# A minibinder on the helical face of a ribbon-helix-helix protein

The surface covered by this binder was a largely nonpolar patch formed by two helices of a ribbon-helix-helix protein from Hyphomicrobiales. Aromatic and aliphatic side chains filled its middle, with serines and basic residues around the edge. Every structure and every effect on binding described here was predicted by computation, and none was measured.

Target sequence: MTALTDNARPRKHSLNIAGHRTSISLEDAFWTALREIAREEQRPVGDIVAEIDGARGASGLSSAIRVYVLSRYRQKATWQQGQR

Starting binder, 88 residues: MSLEELERRIAEGSRDAIRVMYRIGELLLEARRSGRAEEFRRRMAPLVEAARRSDDPHAKVKAAFIEYMLDMPEEDLEEVLEFLEELQ

In silico complex, binder last:
Amino acid sequence: MTALTDNARPRKHSLNIAGHRTSISLEDAFWTALREIAREEQRPVGDIVAEIDGARGASGLSSAIRVYVLSRYRQKATWQQGQR
Amino acid sequence: MSLEELERRIAEGSRDAIRVMYRIGELLLEARRSGRAEEFRRRMAPLVEAARRSDDPHAKVKAAFIEYMLDMPEEDLEEVLEFLEELQ
């Protein structure tokens, strides 16, 4: 079966999270954005993912990561300083 | 907000990304439940493609999020909407 576009498909990524190997599935756009956030904060990606995992345990980790990335871009893209 | 206003905000690259995605998810859920999911996907496709072609990395993330919602099962969509609602 032909997938959508290759760029739109989730890709599997292995991470160490609090001493455990964990696999997440993220589309390239989300993975790239997550790594950029980690680089800007000078934190390992695994630490950021661990915080996300600890804050939301009810649903899939990859789903929570996607929402996190979206919310961080909202904050970065808020040219009018709408968050105070 | 109406679908027309939502389409305009997507095209403009609105800073209210969470609110826009929440509304898209609500409309998608409604479309699925009323048998109009394919029509909704077709209406979204050109907007998503335009955002993917943008030089703006924020637009690319928004496009990826819309595609992600379009492909997920309904119960997963409901969970995503709960997360988005909390962020508003």
């Amino acid at each position: 079966m032909t997938a959508l576009t290759d760029n739109a498909r989730p890709r599997k990524h292995s991470l160490n999270i609090a001493g455990h190997r964990t696999s997440i599935s993220l589309e390239d756009a989300f993975w790239t954005a997550l790594r950029e956030i980690a680089r800007e904060e000078q934190r390992p990606v695994g630490d950021i993912v661990a915080e996300i995992d600890g804050a939301r345990g009810a649903s899939g980790l990859s789903s929570a990561i996607r929402v996190y990335v979206l919310s961080r871009y909202r904050q970065k893209a808020t040219w009018q300083q709408g968050q105070r | 907000m109406s679908l027309e206003e939502l389409e305009r905000r997507i095209a403009e690259g609105s800073r209210d990304a969470i609110r826009v995605m929440y509304r898209i998810g609500e409309l998608l859920l409604e479309a699925r439940r009323s048998g109009r999911a394919e029509e909704f996907r077709r209406r979204m496709a050109p907007l998503v493609e335009a955002a993917r072609r943008s030089d703006d990395p924020h637009a690319k993330v928004k496009a990826a999020f819309i595609e992600y919602m379009l492909d997920m099962p309904e119960e997963d969509l409901e969970e995503v909407l709960e997360f988005l609602e909390e962020l508003q």

The binder's fourth helix laid V61, A64 and F65 against target F30, while its second and fifth helices flanked the site. Each round introduced two mutations into the template, meaning the best design so far, and was judged against it.

## The central patch and its flanks

Round 1 combined I18V and F83R. Binder I18 had rested on target L70 and S71, and F83 on target S59, A64 and V67. The variant was a keeper, predicted to bind far better, and became the template. V18 retained the same partners, while R83 exchanged packing for a hydrogen bond to target S59. A polar side chain may have suited this serine-lined edge, although the two mutations were not tested apart.

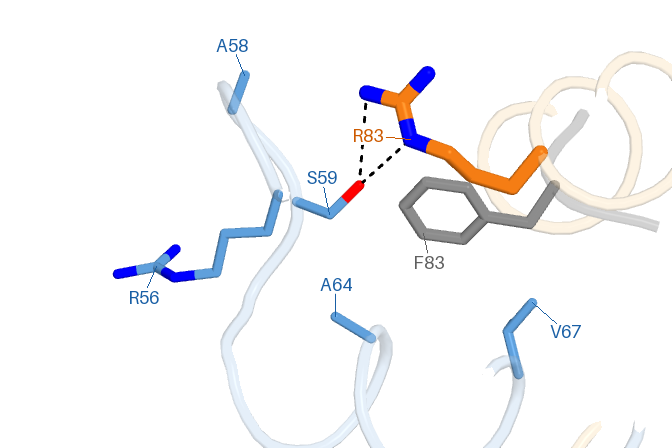
F83R near target S59, A64 and V67, with the old side chain gray, the new one orange and target residues blue. Throughout, dashed lines are the polar contacts of just the one model drawn; only those that persist from model to model count as bonds in the text.

Round 2 paired A11V with F65K. Binder A11 had no stable contact, whereas F65 lay among target F30, R66, V67 and L70. Predicted affinity worsened sharply, and no reliable binding geometry emerged. The likely cause was the loss of a central aromatic ring for a charge that would be costly to bury.

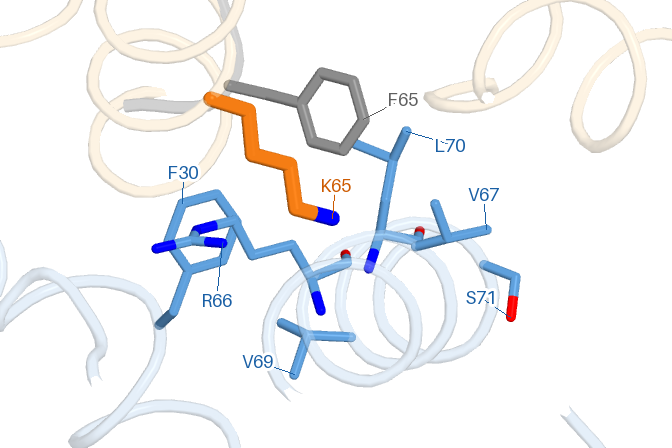
F65K laid onto the earlier pose, among target F30, R66, V67 and L70.

Round 3 introduced R52F and E67W. Binder R52 had grazed target L4 and A8, and E67 only A8. The pair neither helped nor hurt computed binding. Both rings settled against target L4 and A8, F52 also reached N7, and binder V48 and E49 joined in on L4. Covering this presumably flexible terminal segment apparently earned little.

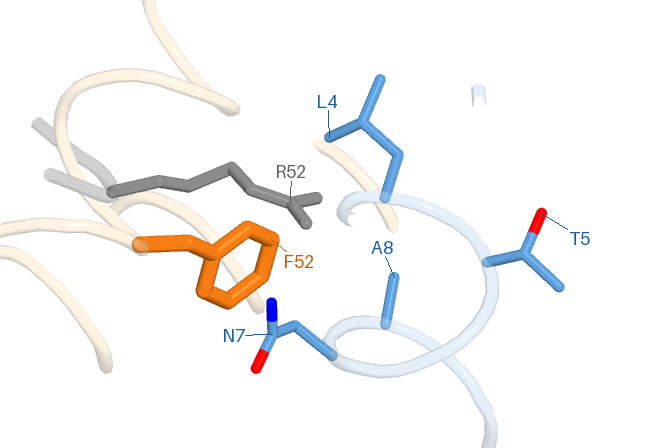
R52F beside target L4, T5, N7 and A8.

Round 4 brought Y68F and V80F. Binder Y68 had hydrogen-bonded to target S63 and leaned on S63 and R66, while V80 just brushed S63. Modelled affinity declined steeply from the template, and the binder could not be placed with confidence. Removing the tyrosine hydroxyl would forfeit its hydrogen bond, but a bulky ring at position 80 might equally have crowded the site.

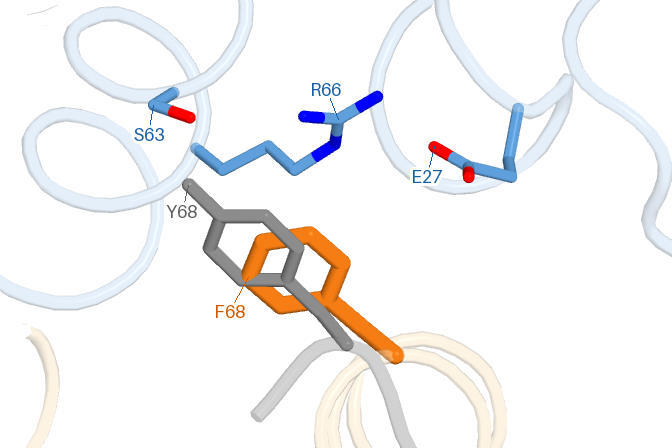
Y68F near target E27, S63 and R66.

Round 5 made D16T and A64E. Binder D16 had lightly touched target R74, and A64 sat against target F30. Together they lowered predicted affinity greatly, leaving no dependable pose. Glutamate plausibly fitted badly where a methyl group had met an aromatic ring, though the lost aspartate may also have mattered.

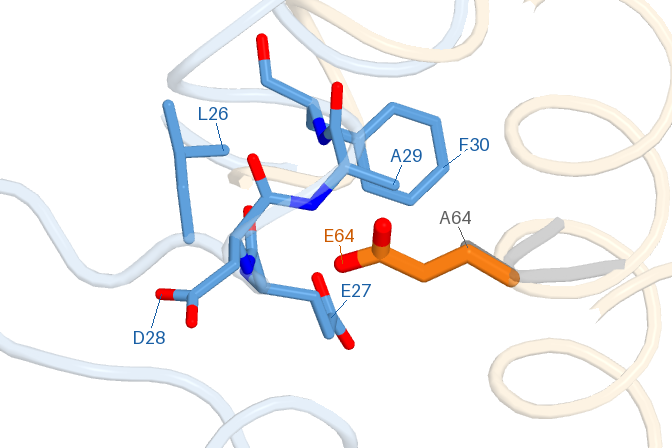
A64E laid onto the earlier pose, beside target E27, D28, A29 and F30.

## The rim around target S59, Y73 and R74

Round 6 combined D16E and R83I. Binder D16 lay at the fringe of target R74, and R83 hydrogen-bonded to target S59. The variant was expected to be far less able to bind. E16 found no lasting partner, and I83 packed against target V67 without the hydrogen bond. Either change could have been responsible, since keeping the charge at position 16 had not kept the contact.

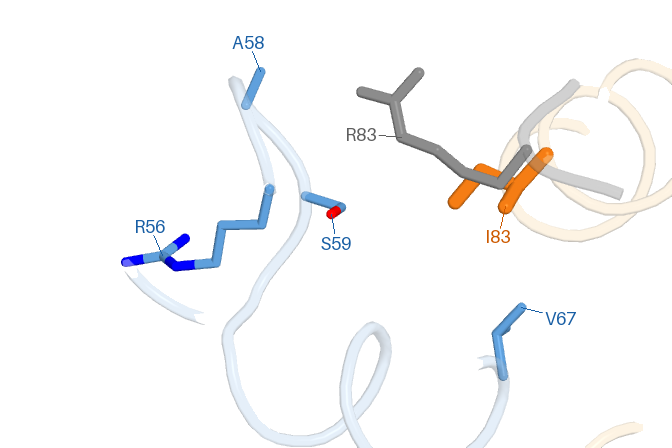
R83I near target R56, A58, S59 and V67.

Round 7 tried R15A and L87Q. Binder R15 had skimmed target Q81, and L87 had been loosely associated with target V67, S71 and R74. The prediction was no real gain or loss. A15 grazed target T78, Q87 hydrogen-bonded to S71 and, through a backbone bond, to R74, and binder H58 reached target K76. Such exposed hydrogen bonds may merely have replaced bonds to water.

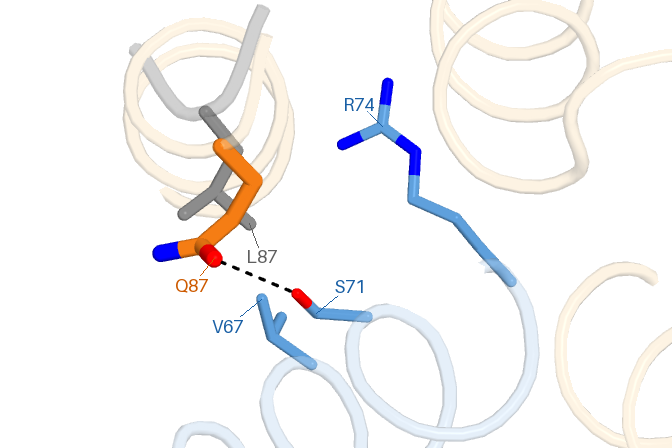
L87Q beside target V67, S71 and R74.

Round 8 paired M21F with H58E. Binder M21 had rested on target L70, and H58 on target Y73 and A77. Computed affinity was roughly maintained. F21 still met L70, although binder V18 no longer did, and E58 retained Y73 alone. Both positions seemed tolerant of a different side chain that reached the same main partner.

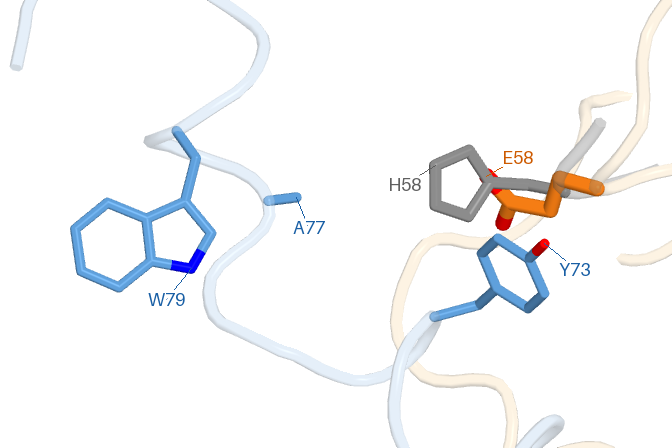
H58E near target Y73, A77 and W79.

Round 9 introduced L28A and K62H, at binder positions that had made no sustained contact with the target. The pair helped predicted binding, and this variant became the template. A28 remained out of contact, but H62 hydrogen-bonded to the backbone of target Y73. The binder shifted, bringing its L87 onto target S71, while its A17 left target L70 and its V18 left S71. The compact histidine probably held a hydrogen bond more readily than flexible lysine, though A28 could have contributed indirectly.

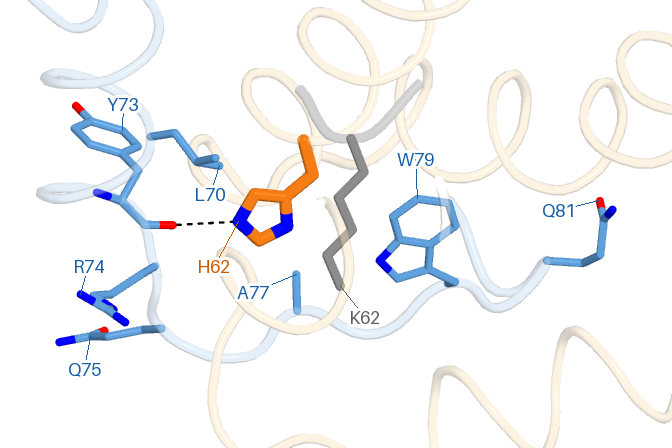
K62H near target L70, Y73, R74 and Q75.

Round 10 made E4R and H62A. Binder E4 lay away from the interface, and H62 held the new bond to target Y73. Predicted affinity fell below the template's. Neither replacement engaged the target, and the pose moved: binder V61 gained target A29, but binder D16 lost a salt bridge it had formed with target R74. This supported a role for the histidine, without excluding an effect of E4R.

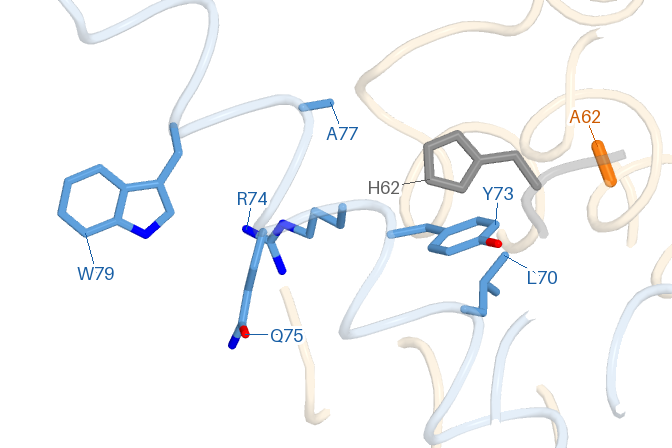
H62A near target L70, Y73, R74 and Q75.

## The F30 and L70 face and its neighbours

Round 11 combined M21A and A64K. Binder M21 had covered target L70, and A64 adjoined target F30. These mutations cut modelled affinity severely, and no convincing complex formed. Both charges had now fared badly at position 64, suggesting a need for something small and nonpolar. Each came with a second mutation, however, and here alanine at position 21 may have left L70 uncovered.

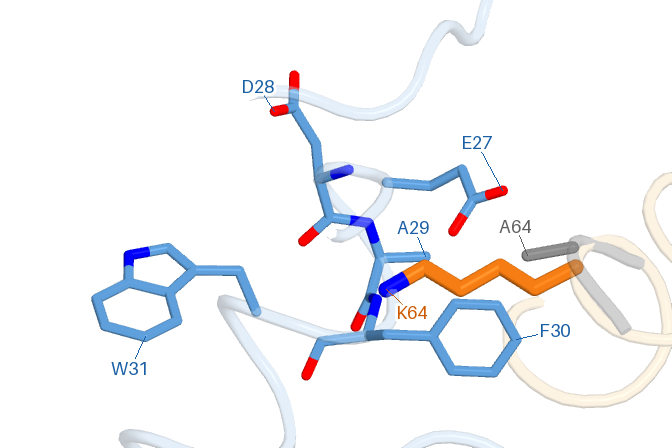
A64K laid onto the earlier pose, beside target A29, F30 and W31.

Round 12 tried R42M and R83Q. Binder R42 had no regular partner, and R83, in this template, lay against target V67. The variant was predicted to be about as able to bind as before. M42 stayed clear of the target, while Q83 kept V67 and hydrogen-bonded to target S63. Binder E79 lost its bond to target S59. Position 83 therefore seemed not to require a charge, as a long, neutral polar side chain also served.

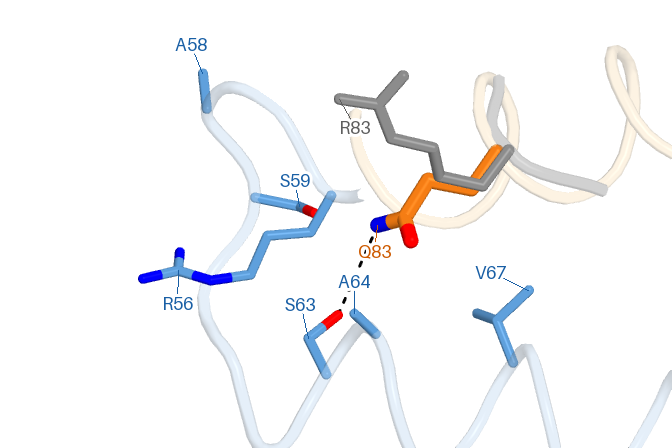
R83Q near target S59, S63, A64 and V67.

Round 13 paired D16P with F65I. Binder D16 had formed the salt bridge to target R74, and F65 spanned target F30, R66, V67 and L70. The variant was dropped, with far weaker predicted binding. P16 made no stable contact, and I65 kept F30 and L70 but traded R66 and V67 for Y73. In the shifted pose, binder Y68 moved onto target F30 and lost its bond to S63, binder V18 left target L70, and binder V61 left target V69. Hydrophobicity alone may not have replaced the ring's shape, although the broken salt bridge clouded that reading.

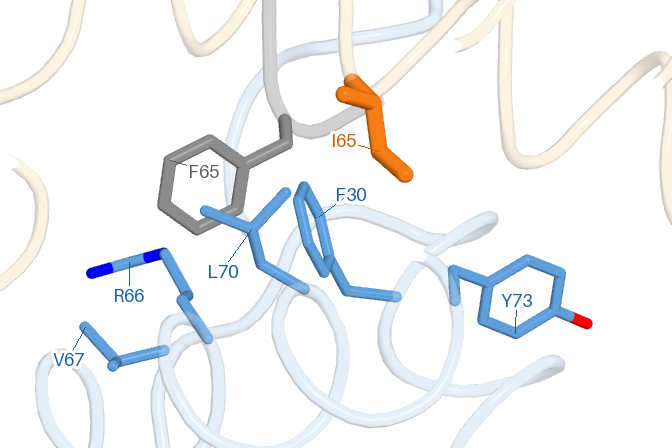
F65I among target F30, R66, V67, L70 and Y73.

## The binder's loops and helix ends

Round 14 brought A17P and R52A. Binder A17 had packed against target R74 and shared a backbone hydrogen bond with it, while R52 only brushed target L4. Computed affinity worsened greatly. P17 touched target L70 and R74 without that bond, and A52 met target T5 and N7. The binder repositioned: its K60, V61 and E67 reached target N7, A29 and L4 respectively, and its R83 left target V67. Proline has no backbone NH to donate, which offered a plausible explanation.

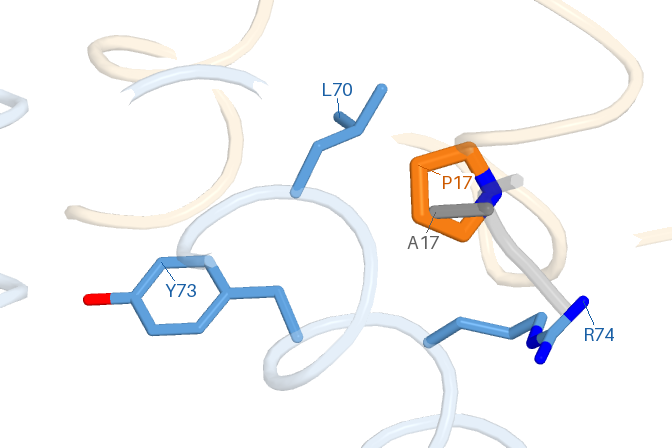
A17P beside target L70, Y73 and R74.

Round 15 introduced D56Y and E79D. Binder D56 had glanced off target K76 and A77, and E79 hydrogen-bonded to target S59. The pair hurt predicted binding badly. Neither new residue held a contact, and a shift took binder L87 off target S71. Aspartate may have been too short to reach S59, but round 12 had lost that bond harmlessly, so the contacts did not fully explain the decline.

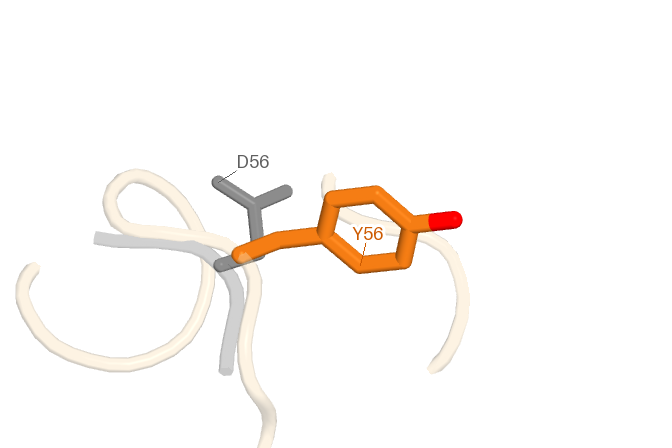
D56Y with the old binder laid onto the new pose and no target residue close enough to be drawn.

Round 16 made R15H and R53Y. Binder R15 had faintly touched target R74 and K76, and R53 had no consistent contact. Modelled affinity showed no clear departure from the template. H15 grazed K76 and Y53 stayed off the target, so both positions were probably too peripheral to matter much.

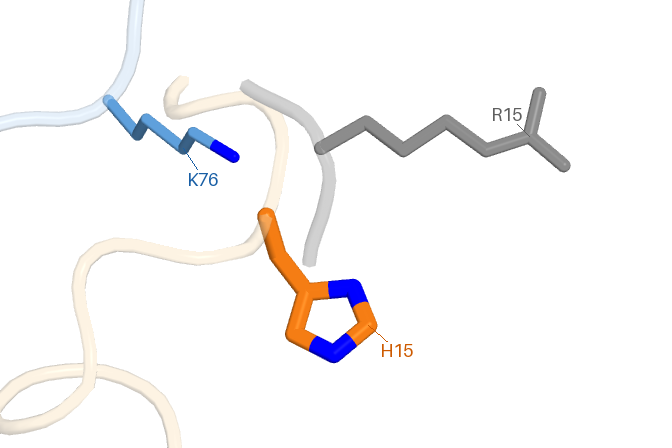
R15H beside target K76.

## The assembled interface

The best design was the round 9 variant, carrying I18V, L28A, K62H and F83R. It had a confidently modelled interface and was predicted to bind far better than the starting binder.

Final sequence: MSLEELERRIAEGSRDAVRVMYRIGELALEARRSGRAEEFRRRMAPLVEAARRSDDPHAKVHAAFIEYMLDMPEEDLEEVLERLEELQ

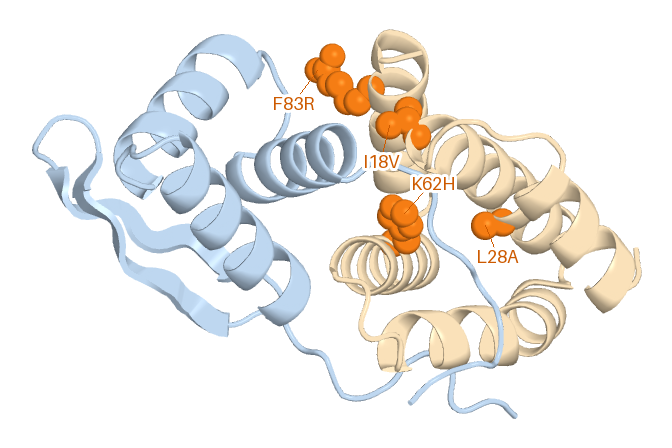
The whole final complex, with the target pale blue, the binder pale orange and side chains that differ from the start as orange spheres.

Because mutations came in pairs, the preferences of single positions remained inferences. The predictions favored a nonpolar centre over target F30, V67, V69 and L70, built from binder F65, a small A64 and V61, with V18 and a sizeable hydrophobic residue at position 21 covering L70.

Around it, they favored well-placed polar groups on the binder: H62 to the backbone of target Y73, the Y68 hydroxyl to target S63, D16 and the A17 backbone to target R74, and possibly E79 to target S59. Arginine or glutamine suited binder position 83. Extra packing on the target's N-terminal segment brought no predicted benefit, and the changes to avoid were charges at binder positions 64 and 65, loss of the ring at 65, and proline at 16 or 17.